Designing an antibody against sporulation protein YabP

The target is sporulation protein YabP from Bacillota: MEDKIIQILSLENRERLNITGVEKVDNFNDEVVILSTNKGKLTIKGINLTINKLNVDEGKITTNGQINSLIYTENNKEKVGLIKKLFR

The starting antibody Fv, with heavy (HC) and light (LC) chains each numbered sequentially: VH: QVQLVQSGAEVKKPGASVKVSCRASGYTFKYYFIHWVRQAPGQGLEWMGWSLHGSGEANYTQKFQGRVTLTTDTSINTAYMELSRLRPDDTAVYYCARLAWDVDSEDDNLPWGQGTLVTVSS VL: QSVLTQPPSASGSPGQSVTISCTGTSNDYVYYGDFSWYQHHPGKAPKLMIYENSKRPSGVPDRFSGSKSGNTASLTVSGLQAEDEADYYCNSRGPGNIVVFGGGTKLTVL

Predicted structure:
């Protein structure tokens, strides 16, 4: 539909992460949060994670805990296929 | 208006199962936690678990030891709590609810369902 | 497992103030961020009175106030009225969004 939401990530003290542009929570437990976002899949790993302020309709999420990593994964065939073309 | 409406009271025998429904309206059901909380006669509120419909994830307290199943049907905006191998001490009012950490919308009174009395008697 | 401890009862006369405490264990302060408070009249669904330690939802009178110091949350009801007689539960959560309710406090208006 519209993909005009500007994604903002705000990480405070490695303990509080605010994220916009969230479309879906794909997986969640106390060590991992996996999100589908308007900028790709975002994997958050940490310790004692909680989700606060969940409003996926507005594309907002707050995660608390010790944040150890934030990794965007571009998980689509077009990128993988493009990389193979460049090396073959 | 944000609303959670539960199915009616149930009377069950020990060893049976019960499935309580919770129909949501007034918000985009499939993207938010639904919690299940019960209160036995003379007891406090006891959290049972949550489900997160967008992810298919659910989490339960260990007390229920695989007896509780939380599911959803997003086509009709309905959550379900199934409790199996019922015992007389499972007699309680069962609530579905949205809880406090999701209060940044136009409606900051997060709803609880009206409660479903489940009576387990021999 | 985490426990939130509340006094089993509290009381006050109309117009007075009552404070109900809710204390987590030492391990809970690492996992519990914010406290919420619910009012529960028999035969009705619980009602959210305080969230994020001290915020009130729309429609909750300002005579209900909340605070937090360390692992102890407090609910203060000032200007007590007869309709405030109810059970009050504190609530918090831990890792993986597990939820803990306190044991509840029966508030009696004398």
């Amino acid at each position: 539909m519209e993909d005009k939401i500007i994604q903002i990530l705000s990480l405070e003290n490695r303990e509080r992460l605010n994220i916009t542009g969230v479309e879906k929570v794909d997986n969640f437990n106390d060590e991992v949060v996996i999100l589908s976002t308007n900028k790709g899949k975002l994997t958050i790993k940490g310790i004692n994670l909680t989700i606060n302020k969940l409003n996926v309709d507005e594309g907002k999420i707050t995660t608390n805990g010790q944040i150890n990593s934030l990794i965007y994964t571009e998980n689509n065939k077009e990128k993988v296929g493009l990389i193979k073309k460049l090396f073959r | 208006q944000v609303q959670l409406v539960q199915s009616g009271a149930e009377v069950k025998k020990p060893g049976a199962s019960v499935k309580v429904s919770c129909r949501a309206s007034g918000y985009t059901f499939k993207y938010y936690f639904i919690h299940w909380v019960r209160q036995a006669p003379g007891q406090g509120l006891e959290w049972m678990g949550w489900s997160l419909h967008g992810s298919g994830e659910a989490n339960y307290t260990q007390k229920f030891q695989g007896r509780v199943t939380l599911t959803t049907d997003t086509s009709i905006n309905t959550a379900y709590m199934e409790l199996s191998r019922l015992r007389p001490d499972d007699t309680a009012v069962y609530y579905c609810a949205r809880l406090a950490w999701d209060v940044d919308s136009e409606d900051d009174n997060l709803p609880w369902g009206q409660g479903t009395l489940v009576t387990v008697s021999s | 497992q985490s426990v939130l401890t509340q006094p089993p009862s509290a009381s006050g006369s109309p117009g007075q103030s009552v404070t109900i405490s809710c204390t987590g264990t030492s391990n809970d302060y690492v996992y519990y961020g914010d406290f919420s408070w619910y009012q529960h009249h028999p035969g009705k669904a619980p009602k959210l009175m305080i969230y994020e330690n001290s915020k009130r939802p729309s429609g909750v009178p300002d005579r209900f106030s909340g605070s937090k110091s360390g692992n102890t949350a407090s609910l203060t009801v000032s200007g007590l009225q007869a309709e405030d007689e109810a059970d009050y539960y504190c609530n918090s959560r831990g890792p993986g969004n597990i939820v803990v309710f306190g044991g509840g406090t029966k508030l009696t208006v004398l």

All structures and binding outcomes here are computed predictions, with no measured affinities behind them.

Would HC K30Y, HC D102E and LC E52D together count as affinity-maturing? Yes, they are predicted to mature affinity, and this becomes the working design. In CDR-H3, HC Asp102 only grazed the target's Leu54, whereas Glu102 forms a backbone-to-backbone hydrogen bond with it. HC position 30 makes no steady contact either way. In CDR-L2, the shorter LC Asp52 gives up a salt bridge to the target's Lys53, and elsewhere LC Pro95 leaves the target's Asp30. The new bond may outweigh these losses, though no single swap can be credited.

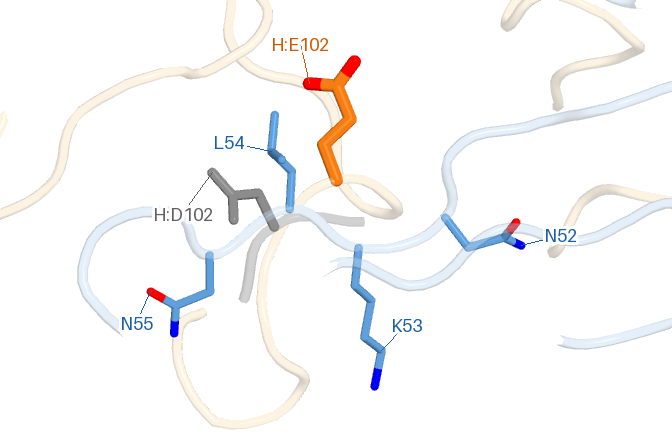
HC D102E beside the target's Lys53, Leu54 and Asn55, with the old side chain gray, the new one orange and target residues blue. The close-ups each come from a single predicted structure, whose polar contacts are dashed; a bond that most other predictions lack is treated as absent in the text.

Do HC L52V, LC R93L and LC G96Y reduce binding? Yes, sharply, in the prediction, which finds no reliable docking position. In CDR-H2, HC Leu52 lay against the target's Val25. In CDR-L3, LC Arg93 hydrogen-bonded to the target's Asn52, and LC Gly96 paired backbones with its Leu49. Leucine cannot replace arginine's polar groups, and tyrosine may crowd a spot suited to glycine.

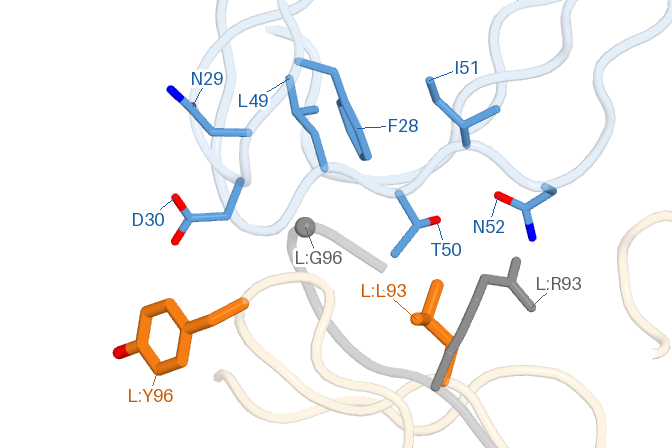
LC R93L and G96Y laid onto the earlier pose, near the target's Leu49, Ile51 and Asn52.

Is LC P95K bad news for binding? Yes, it is predicted to be very bad news. This CDR-L3 proline rested on the target's Asn48, which lysine hardly reaches. HC Tyr31 and LC Tyr31 gain contacts with the target's Lys24 and Asn48 respectively, but LC Gly96 and Asn97 lose their hydrogen bonds to the backbone of its Leu49 and Ile51. Proline's rigid ring probably holds the loop in shape for those bonds.

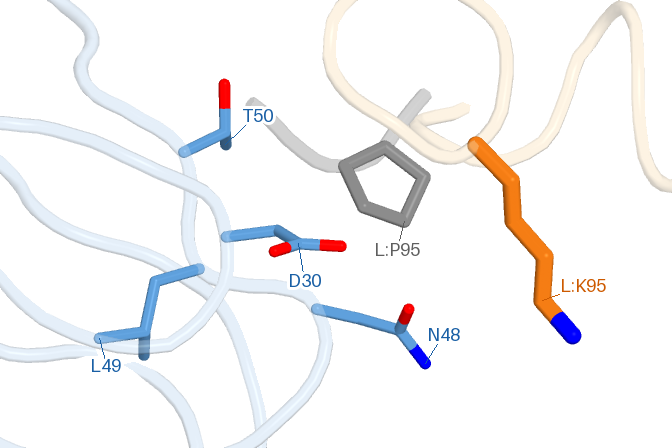
LC P95K near the target's Asp30, Asn48 and Leu49.

With LC N53V, R93Q and N97M, is binding tightened or loosened? Greatly loosened, by the look of the model, which cannot settle on a complex. LC Asn53 in CDR-L2 had no steady contact, so suspicion falls on CDR-L3. Glutamine lacks the reach and charge LC Arg93 brought to the target's Asn52. Methionine lacks the amide of LC Asn97, which sat on the target's Phe28 and bonded to its Ile51 backbone.

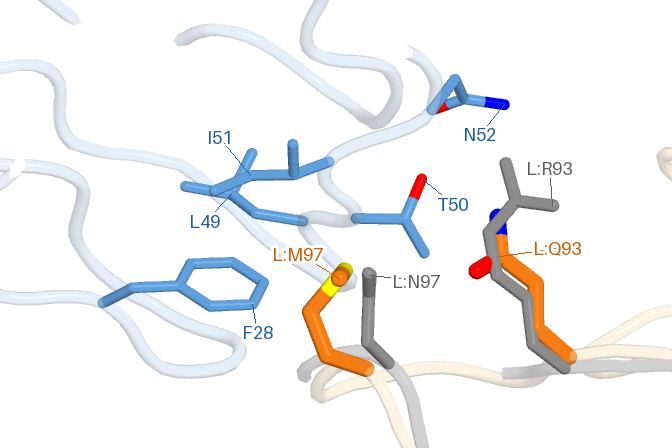
LC N97M and R93Q laid onto the earlier pose, near the target's Phe28, Ile51 and Asn52.

Which direction does affinity move with HC D104Y and LC Y32R, G96E and N97D? Steeply downward, as predicted, with no trustworthy binding arrangement. HC Asp104 merely brushed the target's Lys53 and Asn55, while LC Tyr32 in CDR-L1 covered its Asn48 and Gly65. The swaps at LC 96 and 97 put two acids where the loop bonds to the target's backbone, near its Asp30, so repulsion may contribute.

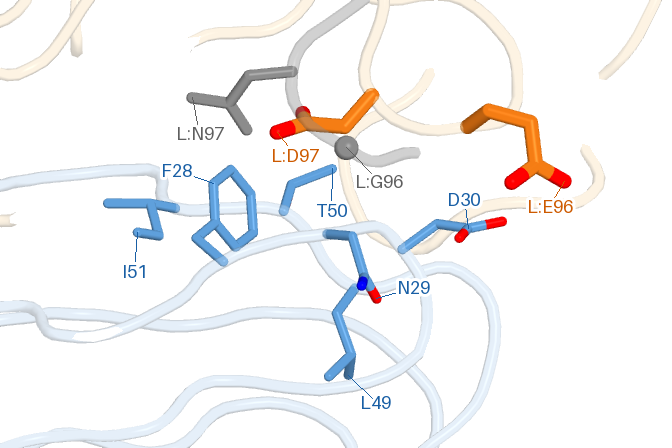
LC N97D and G96E laid onto the earlier pose, near the target's Phe28, Asp30, Leu49 and Ile51.

Would HC Y31W, LC R93Y and LC P95N be considered affinity-maturing? No, they severely erode predicted affinity, and docking becomes uncertain. HC Tyr31 in CDR-H1 leaned on the target's Val56, and tryptophan needs more room. LC Arg93's bond to the target's Asn52 and LC Pro95's rigidity are put at risk too, so the tryptophan cannot be judged separately.

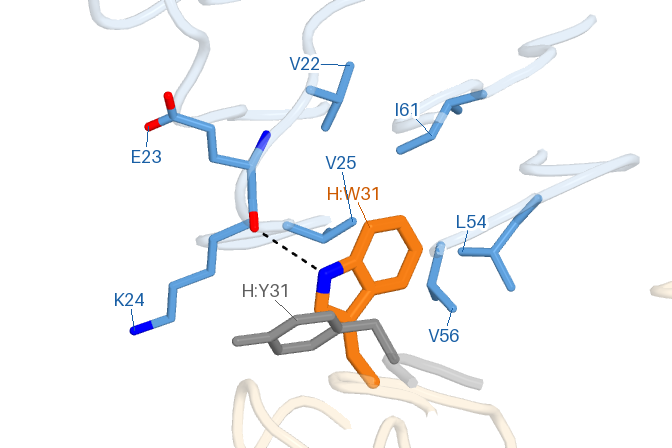
HC Y31W near the target's Lys24, Val25, Leu54 and Val56.

Does LC N97L reduce binding? Yes, the predicted loss is large, and no credible complex emerges. Leucine is about asparagine's size and might suit the target's Phe28, but its side chain cannot hydrogen-bond to the Ile51 backbone. This lone swap suggests the amide matters, as would fit the earlier methionine and aspartate variants.

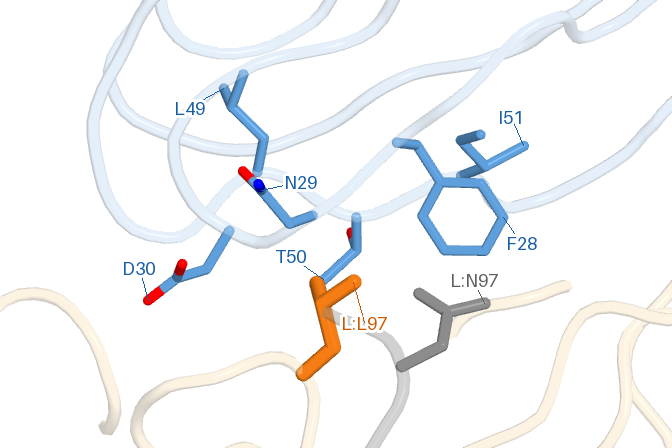
LC N97L near the target's Phe28, Thr50 and Ile51.

Might HC F33Y be bad news for binding? Yes, very bad news in the prediction, which no longer places the antibody with confidence. HC Phe33 in CDR-H1 nestled among the target's Phe28, Ile51 and Leu54. Tyrosine adds just a hydroxyl, but this greasy patch probably offers it neither room nor a partner.

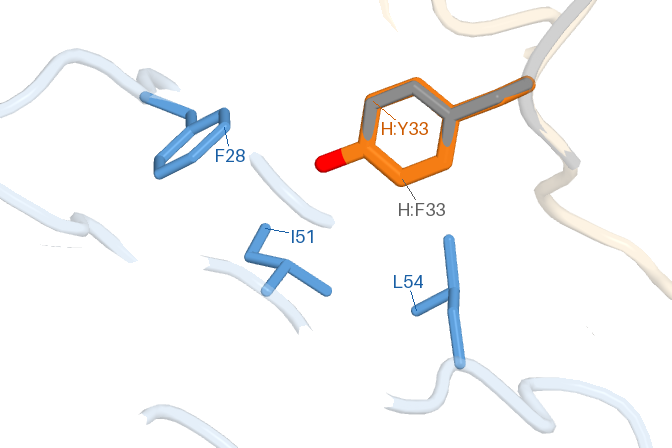
HC F33Y laid onto the earlier pose, against the target's Phe28, Ile51 and Leu54.

With HC E57L, is binding tightened or loosened? Tightened, by the look of the prediction, and the swap joins the working design. In CDR-H2, HC Glu57 touched only the target's Asn27, whereas leucine lies along Val25, Asp26 and Asn27. It likely helps by covering more of that strand and removing a negative charge near Asp26.

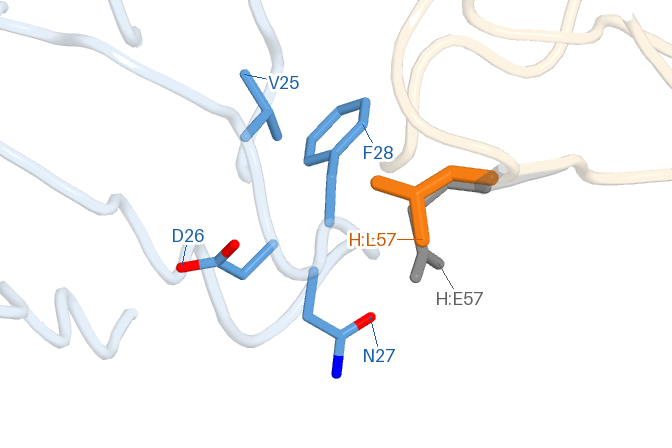
HC E57L along the target's Val25, Asp26 and Asn27.

Which way does affinity move with HC L52I? Nowhere much; predicted affinity stays put, so leucine remains. HC Leu52 reached the target's Val25 and Leu54, while isoleucine keeps only Val25. Meanwhile LC Arg93 and Asn97 gain packing against the target's Thr50 and Ile51 respectively, perhaps offsetting the loss.

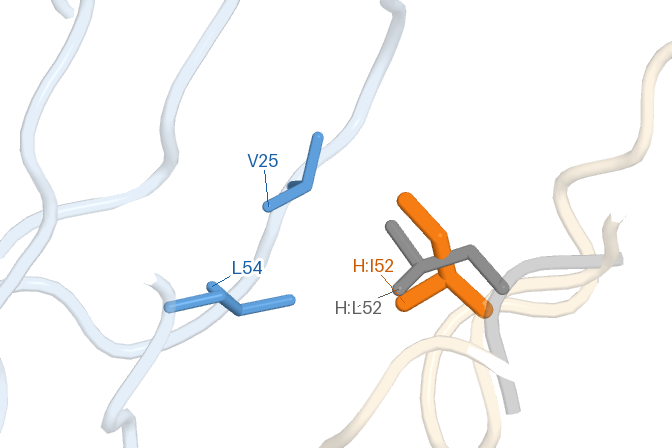
HC L52I beside the target's Val25 and Leu54.

Would HC F29D mature affinity? No, predicted affinity stays flat, and the swap is dropped. This CDR-H1 phenylalanine scarcely met the target's Asp57. Aspartate brings a like charge close to it without evident cost, perhaps because water screens the interface's edge.

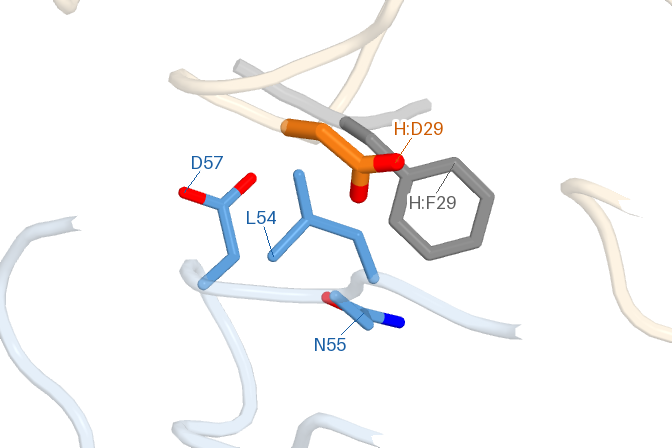
HC F29D near the target's Leu54, Asn55 and Asp57.

Do HC F33E, HC D104E and LC G96D reduce binding? Yes, heavily in the model, leaving no dependable fit. HC Asp104 only skimmed the target's Lys53, but HC Phe33 pressed against its Phe28 and Ile51, where burying a charge should be costly. Aspartate at LC 96 may also disturb the backbone pairing with the target's Leu49.

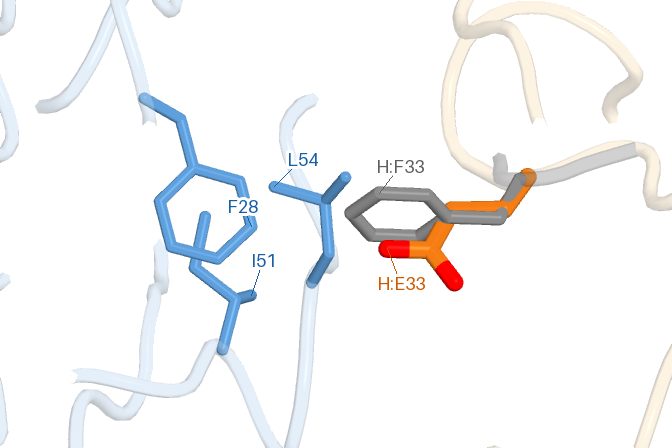
HC F33E laid onto the earlier pose, against the target's Phe28, Ile51 and Leu54.

Are HC T28R and F29R, with LC P95N and G96F, bad news? Yes, predicted binding falls far, and the antibody's placement is unresolved. The two CDR-H1 positions offered only HC Phe29's faint touch on the target's Asp57. The likelier cause is CDR-L3, which loses both the proline on the target's Asn48 and the glycine paired with its Leu49.

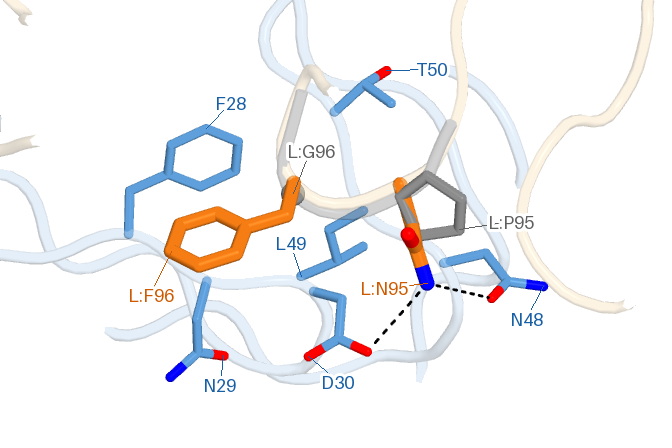
LC G96F and P95N near the target's Asp30, Asn48 and Leu49.

With HC F29Y, Y30S, Y32G and W101L, is binding tightened or loosened? Tightened, as modelled, and all four enter the working design. In CDR-H1, HC position 29 loses its faint touch on the target's Asp57, position 30 keeps one, and position 32 has no steady contact either way. In CDR-H3, HC Leu101 grazes the target's Ile51 and Asn52, where tryptophan grazed only Asn52. These contacts explain little, but HC Tyr31 gains a hydrogen bond to the target's Val25 backbone, perhaps because smaller neighbours let it settle.

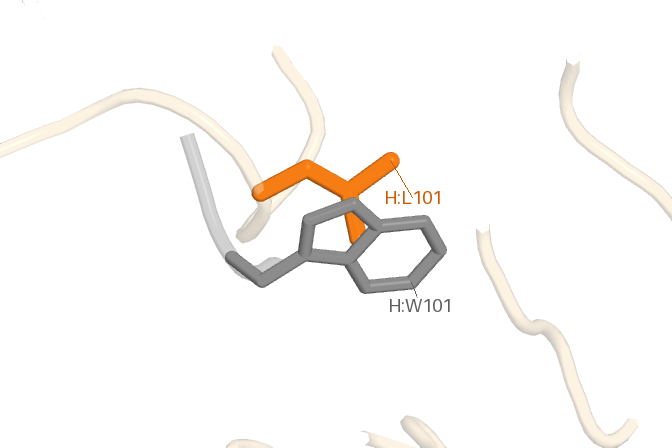
HC W101L, with no target residue close enough to be drawn.

Which direction does affinity move with LC Y32S? Essentially nowhere in the prediction, so tyrosine stays. Its CDR-L1 ring covered the target's Asn48, Asn64 and Gly65, while the small serine just brushes Asn52 and Asn64. That packing apparently adds little.

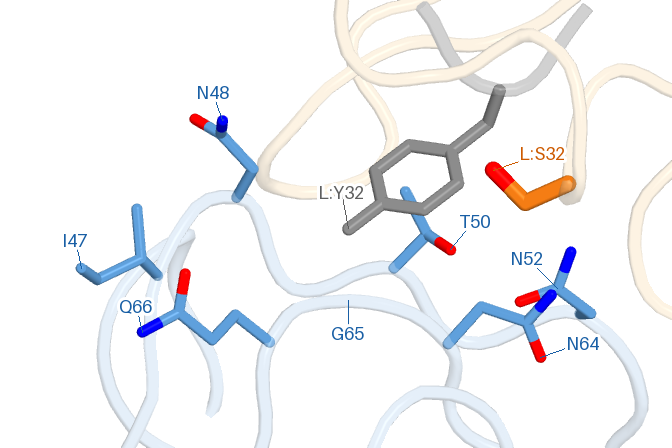
LC Y32S near the target's Asn48, Asn52, Asn64 and Gly65.

The best design comes from the fourteenth step and is predicted to bind far better than the start, with a confidently modelled interface. It carries HC F29Y, K30S, Y32G, E57L, W101L and D102E, plus LC E52D.

Its sequence is: VH: QVQLVQSGAEVKKPGASVKVSCRASGYTYSYGFIHWVRQAPGQGLEWMGWSLHGSGLANYTQKFQGRVTLTTDTSINTAYMELSRLRPDDTAVYYCARLALEVDSEDDNLPWGQGTLVTVSS VL: QSVLTQPPSASGSPGQSVTISCTGTSNDYVYYGDFSWYQHHPGKAPKLMIYDNSKRPSGVPDRFSGSKSGNTASLTVSGLQAEDEADYYCNSRGPGNIVVFGGGTKLTVL

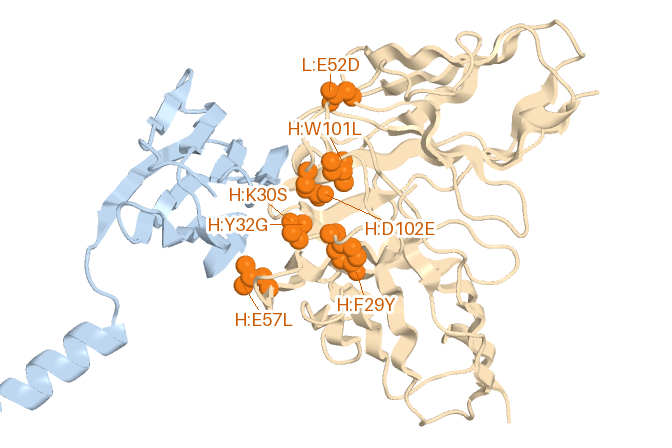
The final complex, with the target pale blue, the binder pale orange and side chains that differ from the start as orange spheres.

For this target, the predictions favor nonpolar side chains on its exposed strands. HC Phe33 meets the target's Phe28, Ile51 and Leu54, with HC Trp50 also on Phe28. Leucine or isoleucine at HC 52 covers the target's Val25, and HC Leu57 follows its Val25 to Asn27.

They also favor hydrogen bonds to the target's backbone: HC Tyr31 to Val25, HC Glu102 to Leu54, LC Gly96 to Leu49 and LC Asn97 to Ile51, with LC Pro95 apparently bracing the last two. LC Arg93 beside the target's Asn52 and LC Gly96 look worth keeping, though neither was changed alone. HC 29 and LC 32 are more forgiving. The changes to avoid are a hydroxyl or charge at HC 33, a greasy replacement for LC Asn97, and bulk, charge or lost rigidity at the tip of CDR-L3.